# Nanobody design against small ribosomal subunit protein uS8

The target is small ribosomal subunit protein uS8 from a Candidatus Parcubacteria bacterium.

Target sequence: MLTDPIADMLTRLKNASRARKDTAVIPHSKEKLAILQILQGAGYVGEITRRGKRVKKRLEVELKYDEGGVPRIEAARRVSRPGQRVYARARTLRSSRRHRRGIAVLSTPQGIQTDEQARKANVGGEVLCEVF

Starting nanobody, numbered sequentially: QVQLQESGGGLVQAGGSLRLSCAASGSFFFNYEMGWYRQAPGKQRELLASIIYSGSTDYADSVKDRFTISRDNAKNTVYLQINSLKPEDTAVYYCNSIVVLAGGKAKSYWGQGTQVTVSS

Co-folded model of the target and the binder:
């Protein structure tokens, strides 16, 4: 039984990128799709296609590489875990660094969004993951 | 919050077409699954079509040949092109946005609806 579907997704993205695959295949869920759409909007993944039916439903996610073949996703880590949740207050999200690598993905009362989006909306939330 | 405003409804003769629009306000439009529903008098609200940020669509079998959902992410707008209209398509058409939270919880946001009336 899968105890952390978000961590599983991040591992699948990393493994497929390191293997230089065109796509990563991820079991479907609304939560995973929401996170993937955030990553797509931030430029970490390409097209997302829904495939299959019912329990075989999956997401096919286009992976990106630079001209030298280096994966766009350099690192991805699970932050909040079922055994220990991690939250950020709106106040602590105010930090904006020009050289900050990557994004954080939060679950807020307004939905799953980036740390930048949450900061602009003046909301805090659970920090799901970070992607560099 | 997500606020949704439908437009484009009206009276149209059978065989005609309309393009419904749903303008979303807020920073979350491109990150949400958007959908169109309709509700005829005395009937339950039914899902017609949905679309995600990347453009992947899903349609009810009853309309897949005549209706097309699309989105313009620059304008925060989702469209429903409804062609070959029949009197039984008469209904209030609603735009919907589904906001997803951790743990798979979802909240639905609805527009006020736009009336489509198809005359013979």
């Amino acid at each position: 039984m899968l105890t952390d579907p978000i961590a599983d997704m991040l591992t699948r993205l990393k493994n497929a990128s390191r293997a230089r695959k065109d796509t990563a295949v991820i079991p479907h869920s609304k939560e995973k799709l929401a996170i993937l759409q955030i990553l797509q909007g931030a430029g970490y993944v390409g097209e997302i296609t829904r495939r299959g039916k019912r329990v075989k439903k999956r997401l096919e996610v286009e992976l990106k590489y630079d001209e030298g073949g280096v994966p766009r996703i350099e690192a991805a880590r699970r932050v909040s875990r079922p055994g220990q949740r991690v939250y950020a207050r709106a106040r602590t999200l105010r930090s904006s660094r020009r050289h900050r690598r990557g994004i954080a993905v939060l679950s807020t009362p307004q939905g799953i969004q980036t740390d930048e989006q949450a900061r602009k909306a003046n909301v805090g939330g659970e920090v799901l993951c970070e992607v560099f | 919050q997500v606020q949704l405003q439908e437009s484009g409804g009206g009276l149209v003769q059978a065989g005609g077409s309309l393009r419904l629009s749903c303008a979303a306000s807020g920073s979350f439009f491109f990150n949400y699954e958007m959908g169109w529903y309709r509700q005829a008098p005395g009937k339950q609200r039914e899902l017609l079509a949905s679309i995600i940020y990347s453009g992947s669509t899903d349609y009810a079998d009853s309309v897949k040949d005549r209706f097309t959902i699309s989105r313009d992410n620059a304008k925060n707008t989702v469209y429903l092109q409804i062609n070959s209209l029949k009197p039984e398509d008469t209904a209030v058409y609603y735009c919907n946005s589904i906001v997803v939270l951790a743990g798979g919880k979802a909240k639905s946001y609805w527009g006020q609806g736009t009336q489509v009336t198809v005359s013979s």

All structures and binding effects described here are computed predictions, not measurements.

## The CDR loops along the target's helix, strand and loop

The first variant is Y32K/S50T/V99Y. The binder's Tyr32 has no steady contact, Ser50 grazes target Arg50, and Val99 grazes target Gln110 and Gly111. This variant is predicted to lose much of its affinity. No reliable binding pose emerges, and the mutations cannot be judged separately.

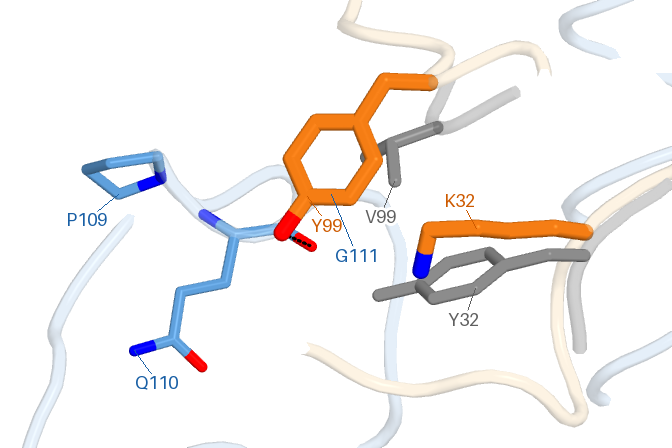
Y32K and V99Y near target Pro109, Gln110 and Gly111, with old side chains gray, new ones orange and target residues blue. These views use one predicted model apiece and draw its polar contacts as dashes; only those that persist from model to model count as bonds in the text.

N31M/V99L/A102T changes Val99, along with Asn31, which brushes target Gln37, and Ala102, whose backbone hydrogen-bonds to target Ser107. The variant is a far worse predicted binder than the starting design. Its placement is uncertain, leaving the cause open.

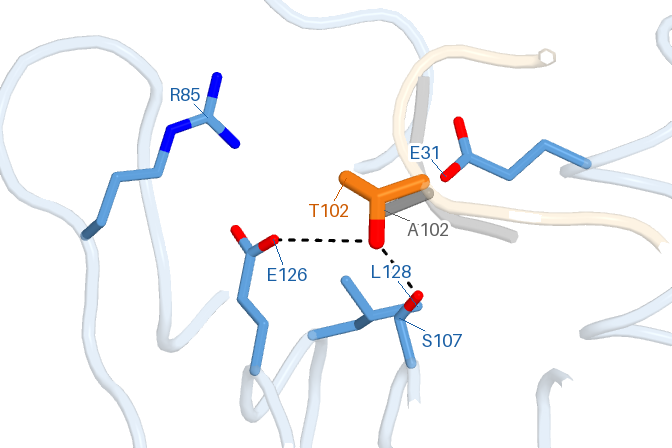
A102T near target Glu31, Arg85 and Ser107.

In S27H/V100L/G104Y, Ser27 and Gly104 start with only glancing contacts, while Val100 packs against target Lys30 and Ala34 and shares a backbone hydrogen bond with target Ile112. With these mutations, the modelled complex is much weaker and has no clear pose. All three add bulk, so crowding is possible.

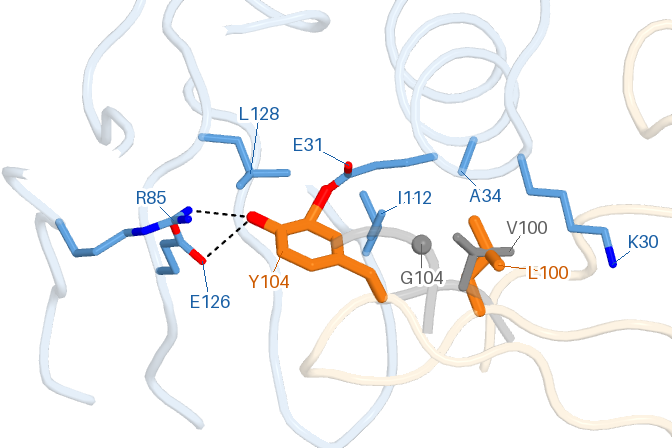
V100L and G104Y near target Lys30, Glu31, Ala34 and Ile112.

E33D/A102R alters Glu33, which forms a salt bridge with target Arg50, and Ala102, beside target Ser107. Checked in silico, it looks like a downgrade, with no dependable pose. Aspartate keeps the charge but may lack the reach, though the bulky arginine could equally be responsible.

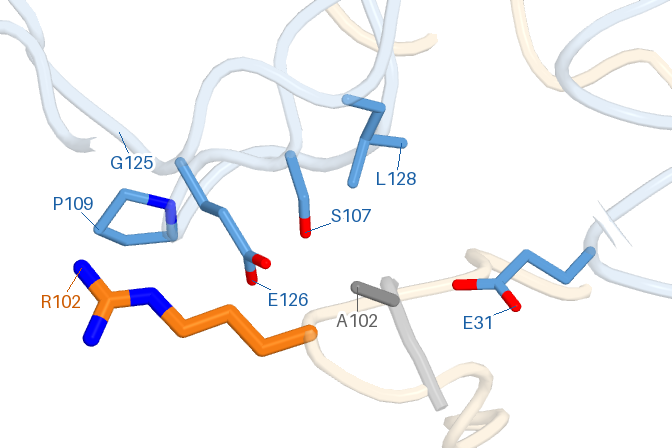
A102R near target Glu31, Ser107 and Glu126.

N31L/S54Y replaces the lightly engaged Asn31 and Ser54, which hydrogen-bonds to the backbone of target Ile48. Bearing these substitutions, the binder is predicted to bind far less strongly. The pose is unresolved; a tyrosine may be too long to make serine's bond.

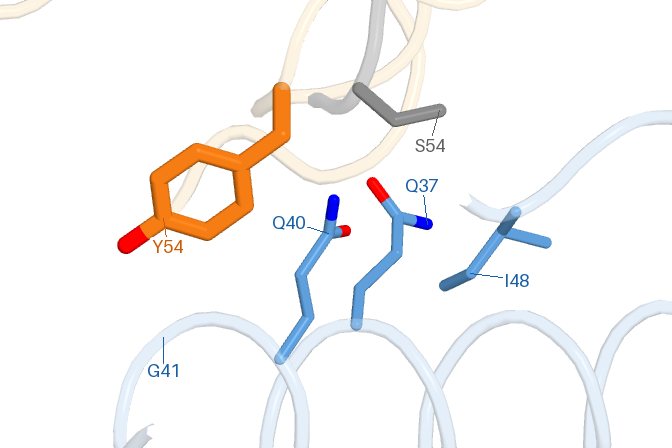
S54Y near target Gln37, Gln40 and Ile48.

Y32F/S56Y changes the unengaged Tyr32 and Ser56, whose backbone hydrogen-bonds to target Arg50. Given this pair, the binder will likely bind much worse. There are no trustworthy contacts to explain why.

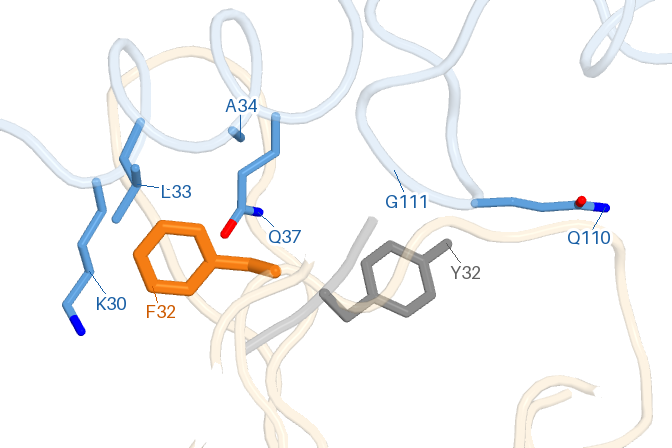
Y32F near target Leu33, Ala34 and Gln37.

## The CDR3 tip and the CDR1 and CDR2 aromatics

G103L adds a side chain at the CDR3 tip, where the glycine backbone hydrogen-bonds to target Glu31. The variant is expected to keep about the same affinity. Leu103 packs against target Ile6 and Glu31, and CDR2 gains polar contacts, but Ala102 loses its bond to target Ser107. These effects may cancel, and the mutation is not kept.

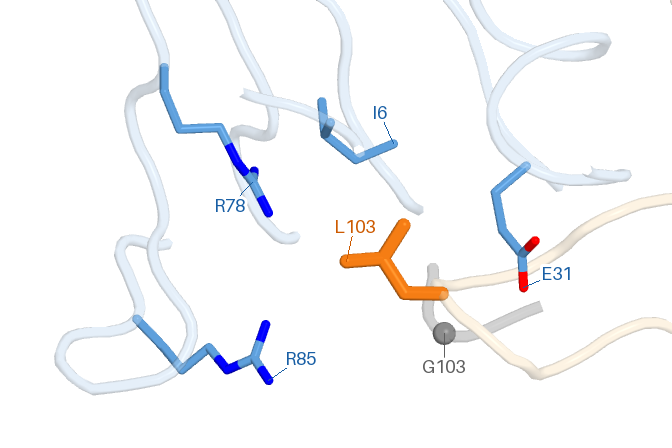
G103L near target Ile6, Glu31, Arg78 and Arg85.

F28E/Y53L removes two rings: Phe28 rests on target Gln110 and Gln113, and Tyr53 on target Gln37 and Gln40, with a backbone bond to Gln37. This is a far poorer predicted binder, without a settled pose. Losing flat surfaces that lie against glutamines may contribute.

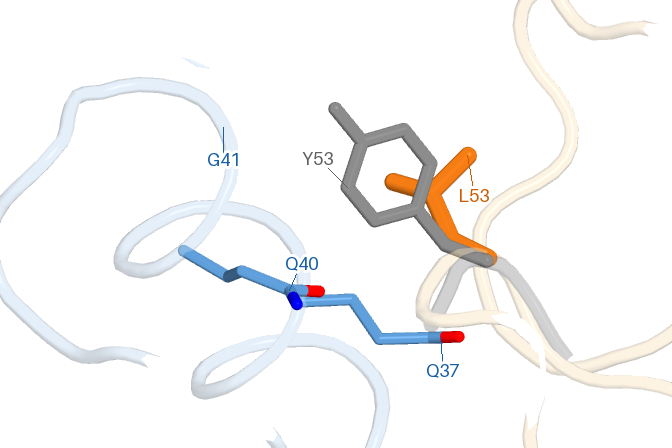
Y53L near target Gln37, Gln40 and Gly41.

Y32F/G103I/G104S combines a change at the unengaged Tyr32 with replacement of both glycines beside target Glu31. The computed complex is weaker, and its geometry is uncertain. The tip may need some glycine flexibility, although Y32F clouds that reading.

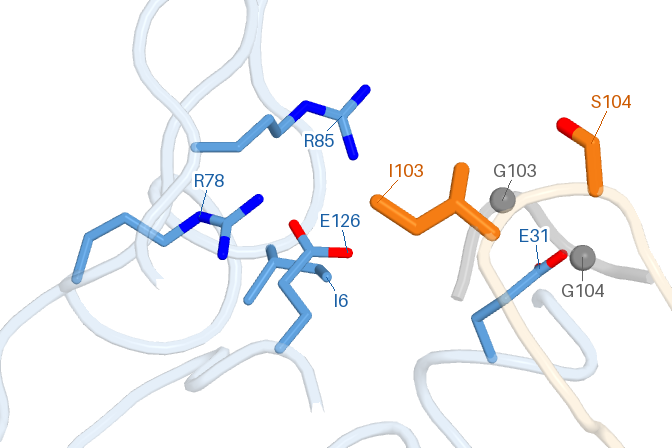
G103I and G104S near target Ile6, Glu31 and Arg85.

F28Q alone swaps the ring on target Gln110 and Gln113 for an amide. In silico, it looks like a downgrade. No convincing pose forms, suggesting that the ring's packing helps seat the starting design.

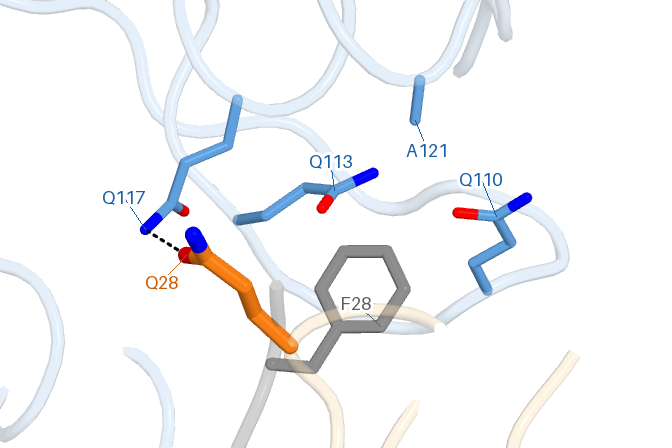
F28Q near target Gln110, Gln113 and Gln117.

## Facing the Lys30 helix

N31I/Y32T/I98E changes Asn31, which brushes target Gln37, and Tyr32 and Ile98, neither of which has a steady contact. So substituted, the binder is predicted to bind more strongly, and it becomes the best design so far.

Thr32 packs against target Leu33 and Ala34, and its backbone hydrogen-bonds to target Gln37. Glu98 forms a salt bridge with target Lys30, while Ile31 makes no lasting contact. Elsewhere, Asp58 pairs with target Lys57 and Phe28 loses its packing on target Gln110. A small residue against the helix and an acid opposite the lysine plausibly help, but neither is tested alone.

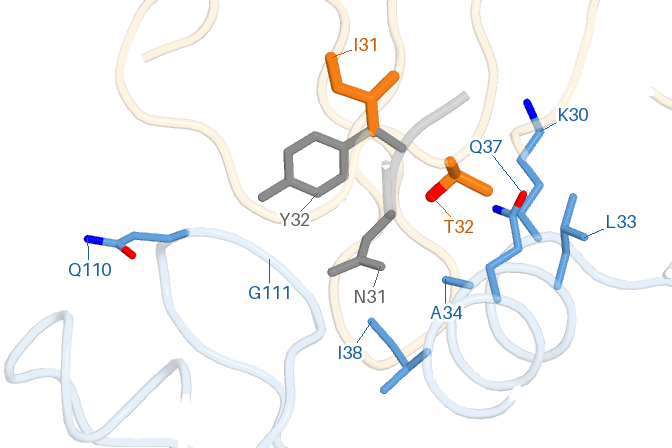
Y32T and N31I near target Lys30, Leu33, Ala34 and Gln37.

## Between the helix and the Arg50 strand

I52F, made on this new design, enlarges a residue that packs against target Leu33, Ile48 and Arg50. With it, the binder will likely bind far worse. The pose becomes unreliable, perhaps because CDR2 as it stands cannot accommodate the ring.

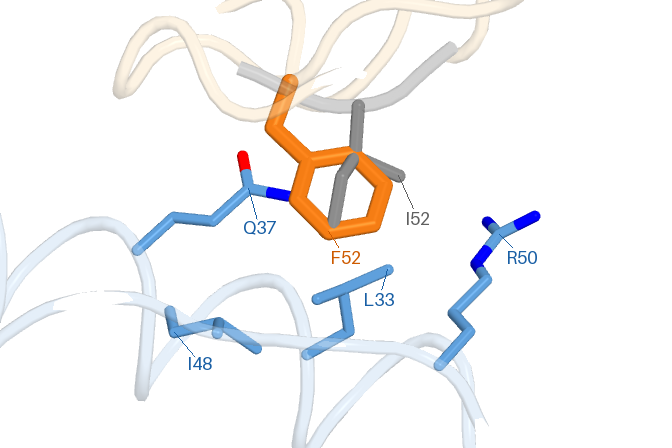
I52F near target Leu33, Ile48 and Arg50.

F30T/I52S/L101F changes Ile52 in that same patch, Phe30 on target Gln113, and Leu101, which skims the target loop around Pro109. The variant is predicted to suffer a large loss of affinity, with no clear placement. Stripping hydrophobic surface from positions 30 and 52 is one possible cause.

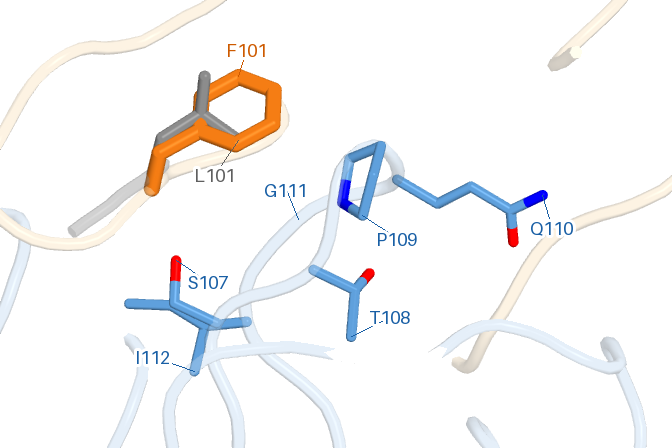
L101F near target residues Ser107 to Ile112.

I52F/T57A pairs the ring at Ile52 with a trim of Thr57, which only grazes target Arg50. This variant is a better predicted binder and becomes the best design so far.

Phe52 keeps isoleucine's partners and also reaches target Leu59, while Ala57 has no steady contact. Phe29 gains a backbone bond with target Gln110, and Phe30 shifts from target Gln113 to Ala34. Ser54 and Ser56 lose their earlier bonds to target Ile48 and Arg50, respectively. Since I52F alone fares badly, T57A makes the difference, perhaps by letting CDR2 settle around the ring.

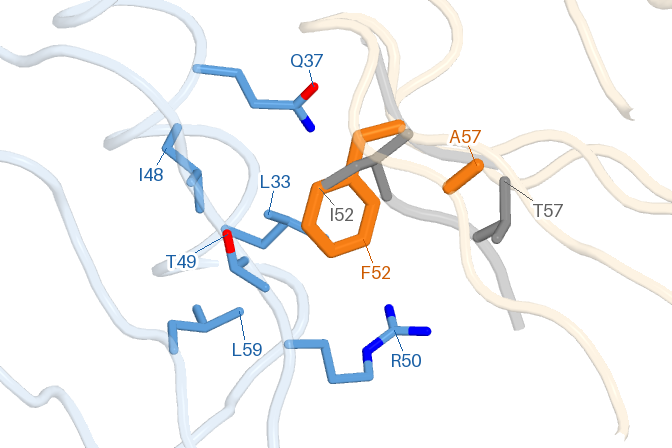
I52F and T57A near target Leu33, Ile48, Arg50 and Leu59.

## CDR2 on the strand, with CDR1 and CDR3 partners

S56Y replaces a serine that now hydrogen-bonds to the backbone of target Ile48. When it is introduced, the modelled complex is tighter, and the mutation is carried forward. Tyr56 lies against target Thr49 and Arg50 and hydrogen-bonds to the Arg50 backbone; the binder's Ser50 also gains a bond to that arginine. Tyrosine probably suits the strand by offering both a flat face and a hydroxyl. Its earlier poor showing may reflect the accompanying Y32F or the different CDR2.

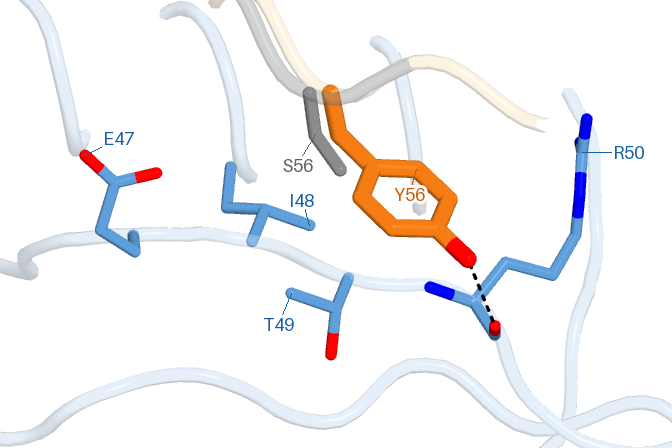
S56Y near target Glu47, Ile48, Thr49 and Arg50.

Y53H/E98D changes Tyr53, backbone-bonded to target Gln37, and Glu98, paired with target Lys30. Checked in silico, it looks like a major downgrade, with no credible pose. Aspartate may fall short of the lysine, but the histidine could also be at fault.

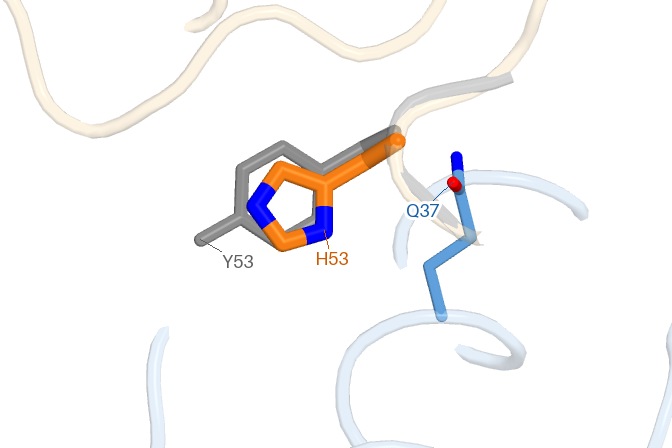
Y53H near target Gln37, with the variant laid onto the earlier design's pose.

F28M/Y56F/D58S alters Phe28, now just brushing target Gln110, Tyr56 on the strand, and Asp58, now salt-bridged to target Arg50. Bearing these mutations, the binder is expected to bind much less strongly. Its pose is undetermined, but losing both a hydroxyl and a charge at that arginine is a plausible reason.

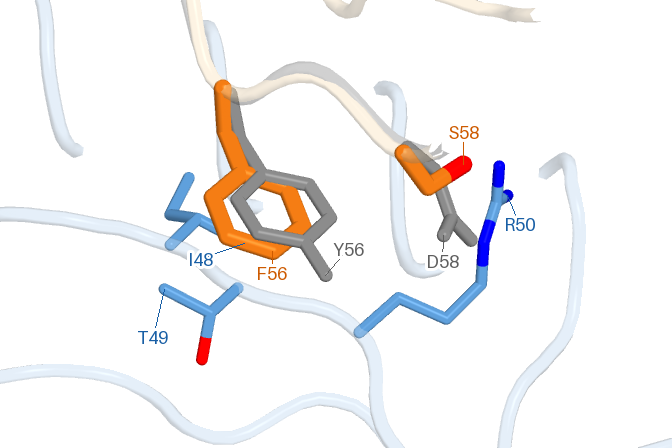
Y56F and D58S near target Ile48, Thr49 and Arg50, with the variant laid onto the earlier design's pose.

F52I/Y56S/E98G reverts Phe52 and Tyr56, both packed on the target strand, and removes the Glu98 side chain from target Lys30. Given these changes, the binder will likely bind far worse. It still docks, but Ile52 misses target Thr49 and Leu59, Ser56 offers only a backbone bond to target Arg50, and Gly98 has no steady contact. Phe29, Phe30 and Ser54 also lose contacts, so the changed side chains seem collectively to support the wider interface.

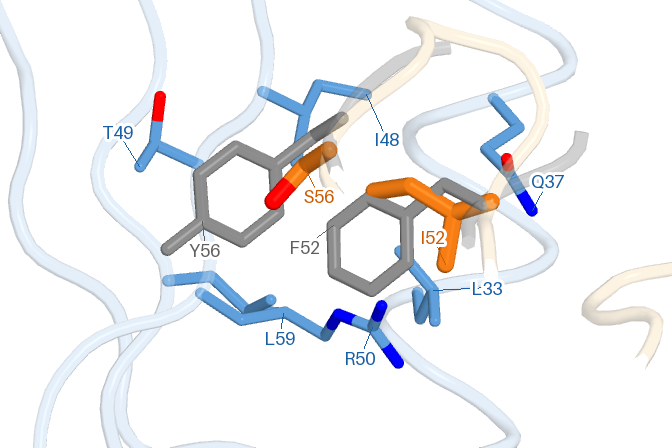
F52I and Y56S near target Leu33, Thr49, Arg50 and Leu59.

## What the target wants from a binder

The best design overall carries N31I/Y32T/I52F/S56Y/T57A/I98E. It has a confidently modelled interface and is predicted to bind far better than the starting nanobody.

Final sequence: QVQLQESGGGLVQAGGSLRLSCAASGSFFFITEMGWYRQAPGKQRELLASIFYSGYADYADSVKDRFTISRDNAKNTVYLQINSLKPEDTAVYYCNSEVVLAGGKAKSYWGQGTQVTVSS

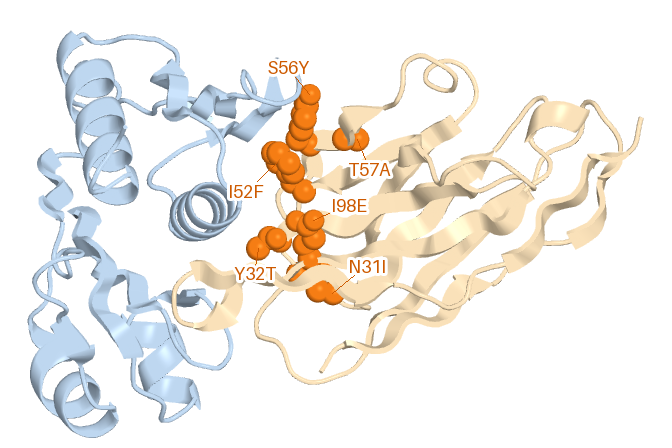
The final complex, with the target pale blue, the binder pale orange and side chains that differ from the start as orange spheres.

On the target's strand, the predictions favor aromatic binder residues: Phe52 in the patch formed by target Leu33, Ile48 and Leu59, accompanied by a small Ala57, and Tyr56 along target Thr49 and Arg50. That arginine also takes salt bridges from the binder's Glu33 and Asp58 and a hydrogen bond from Ser50.

On the helix, they favor Glu98 opposite target Lys30, compact Thr32 and Val100 against target Ala34, and Phe30 packed alongside. Target Gln37 takes hydrogen bonds from the binder's Thr32, Tyr53 and Ser54. The backbones of Phe29, Ala102 and Gly103 hold the target stretch from Ser107 to Gln110.

The predictions disfavor Phe52 alongside Thr57, and glutamine in place of Phe28 in the starting design. Shortening the glutamates, removing polar groups around target Arg50 and enlarging Val100 or Ala102 also look unfavorable, though that evidence comes only from combined mutations.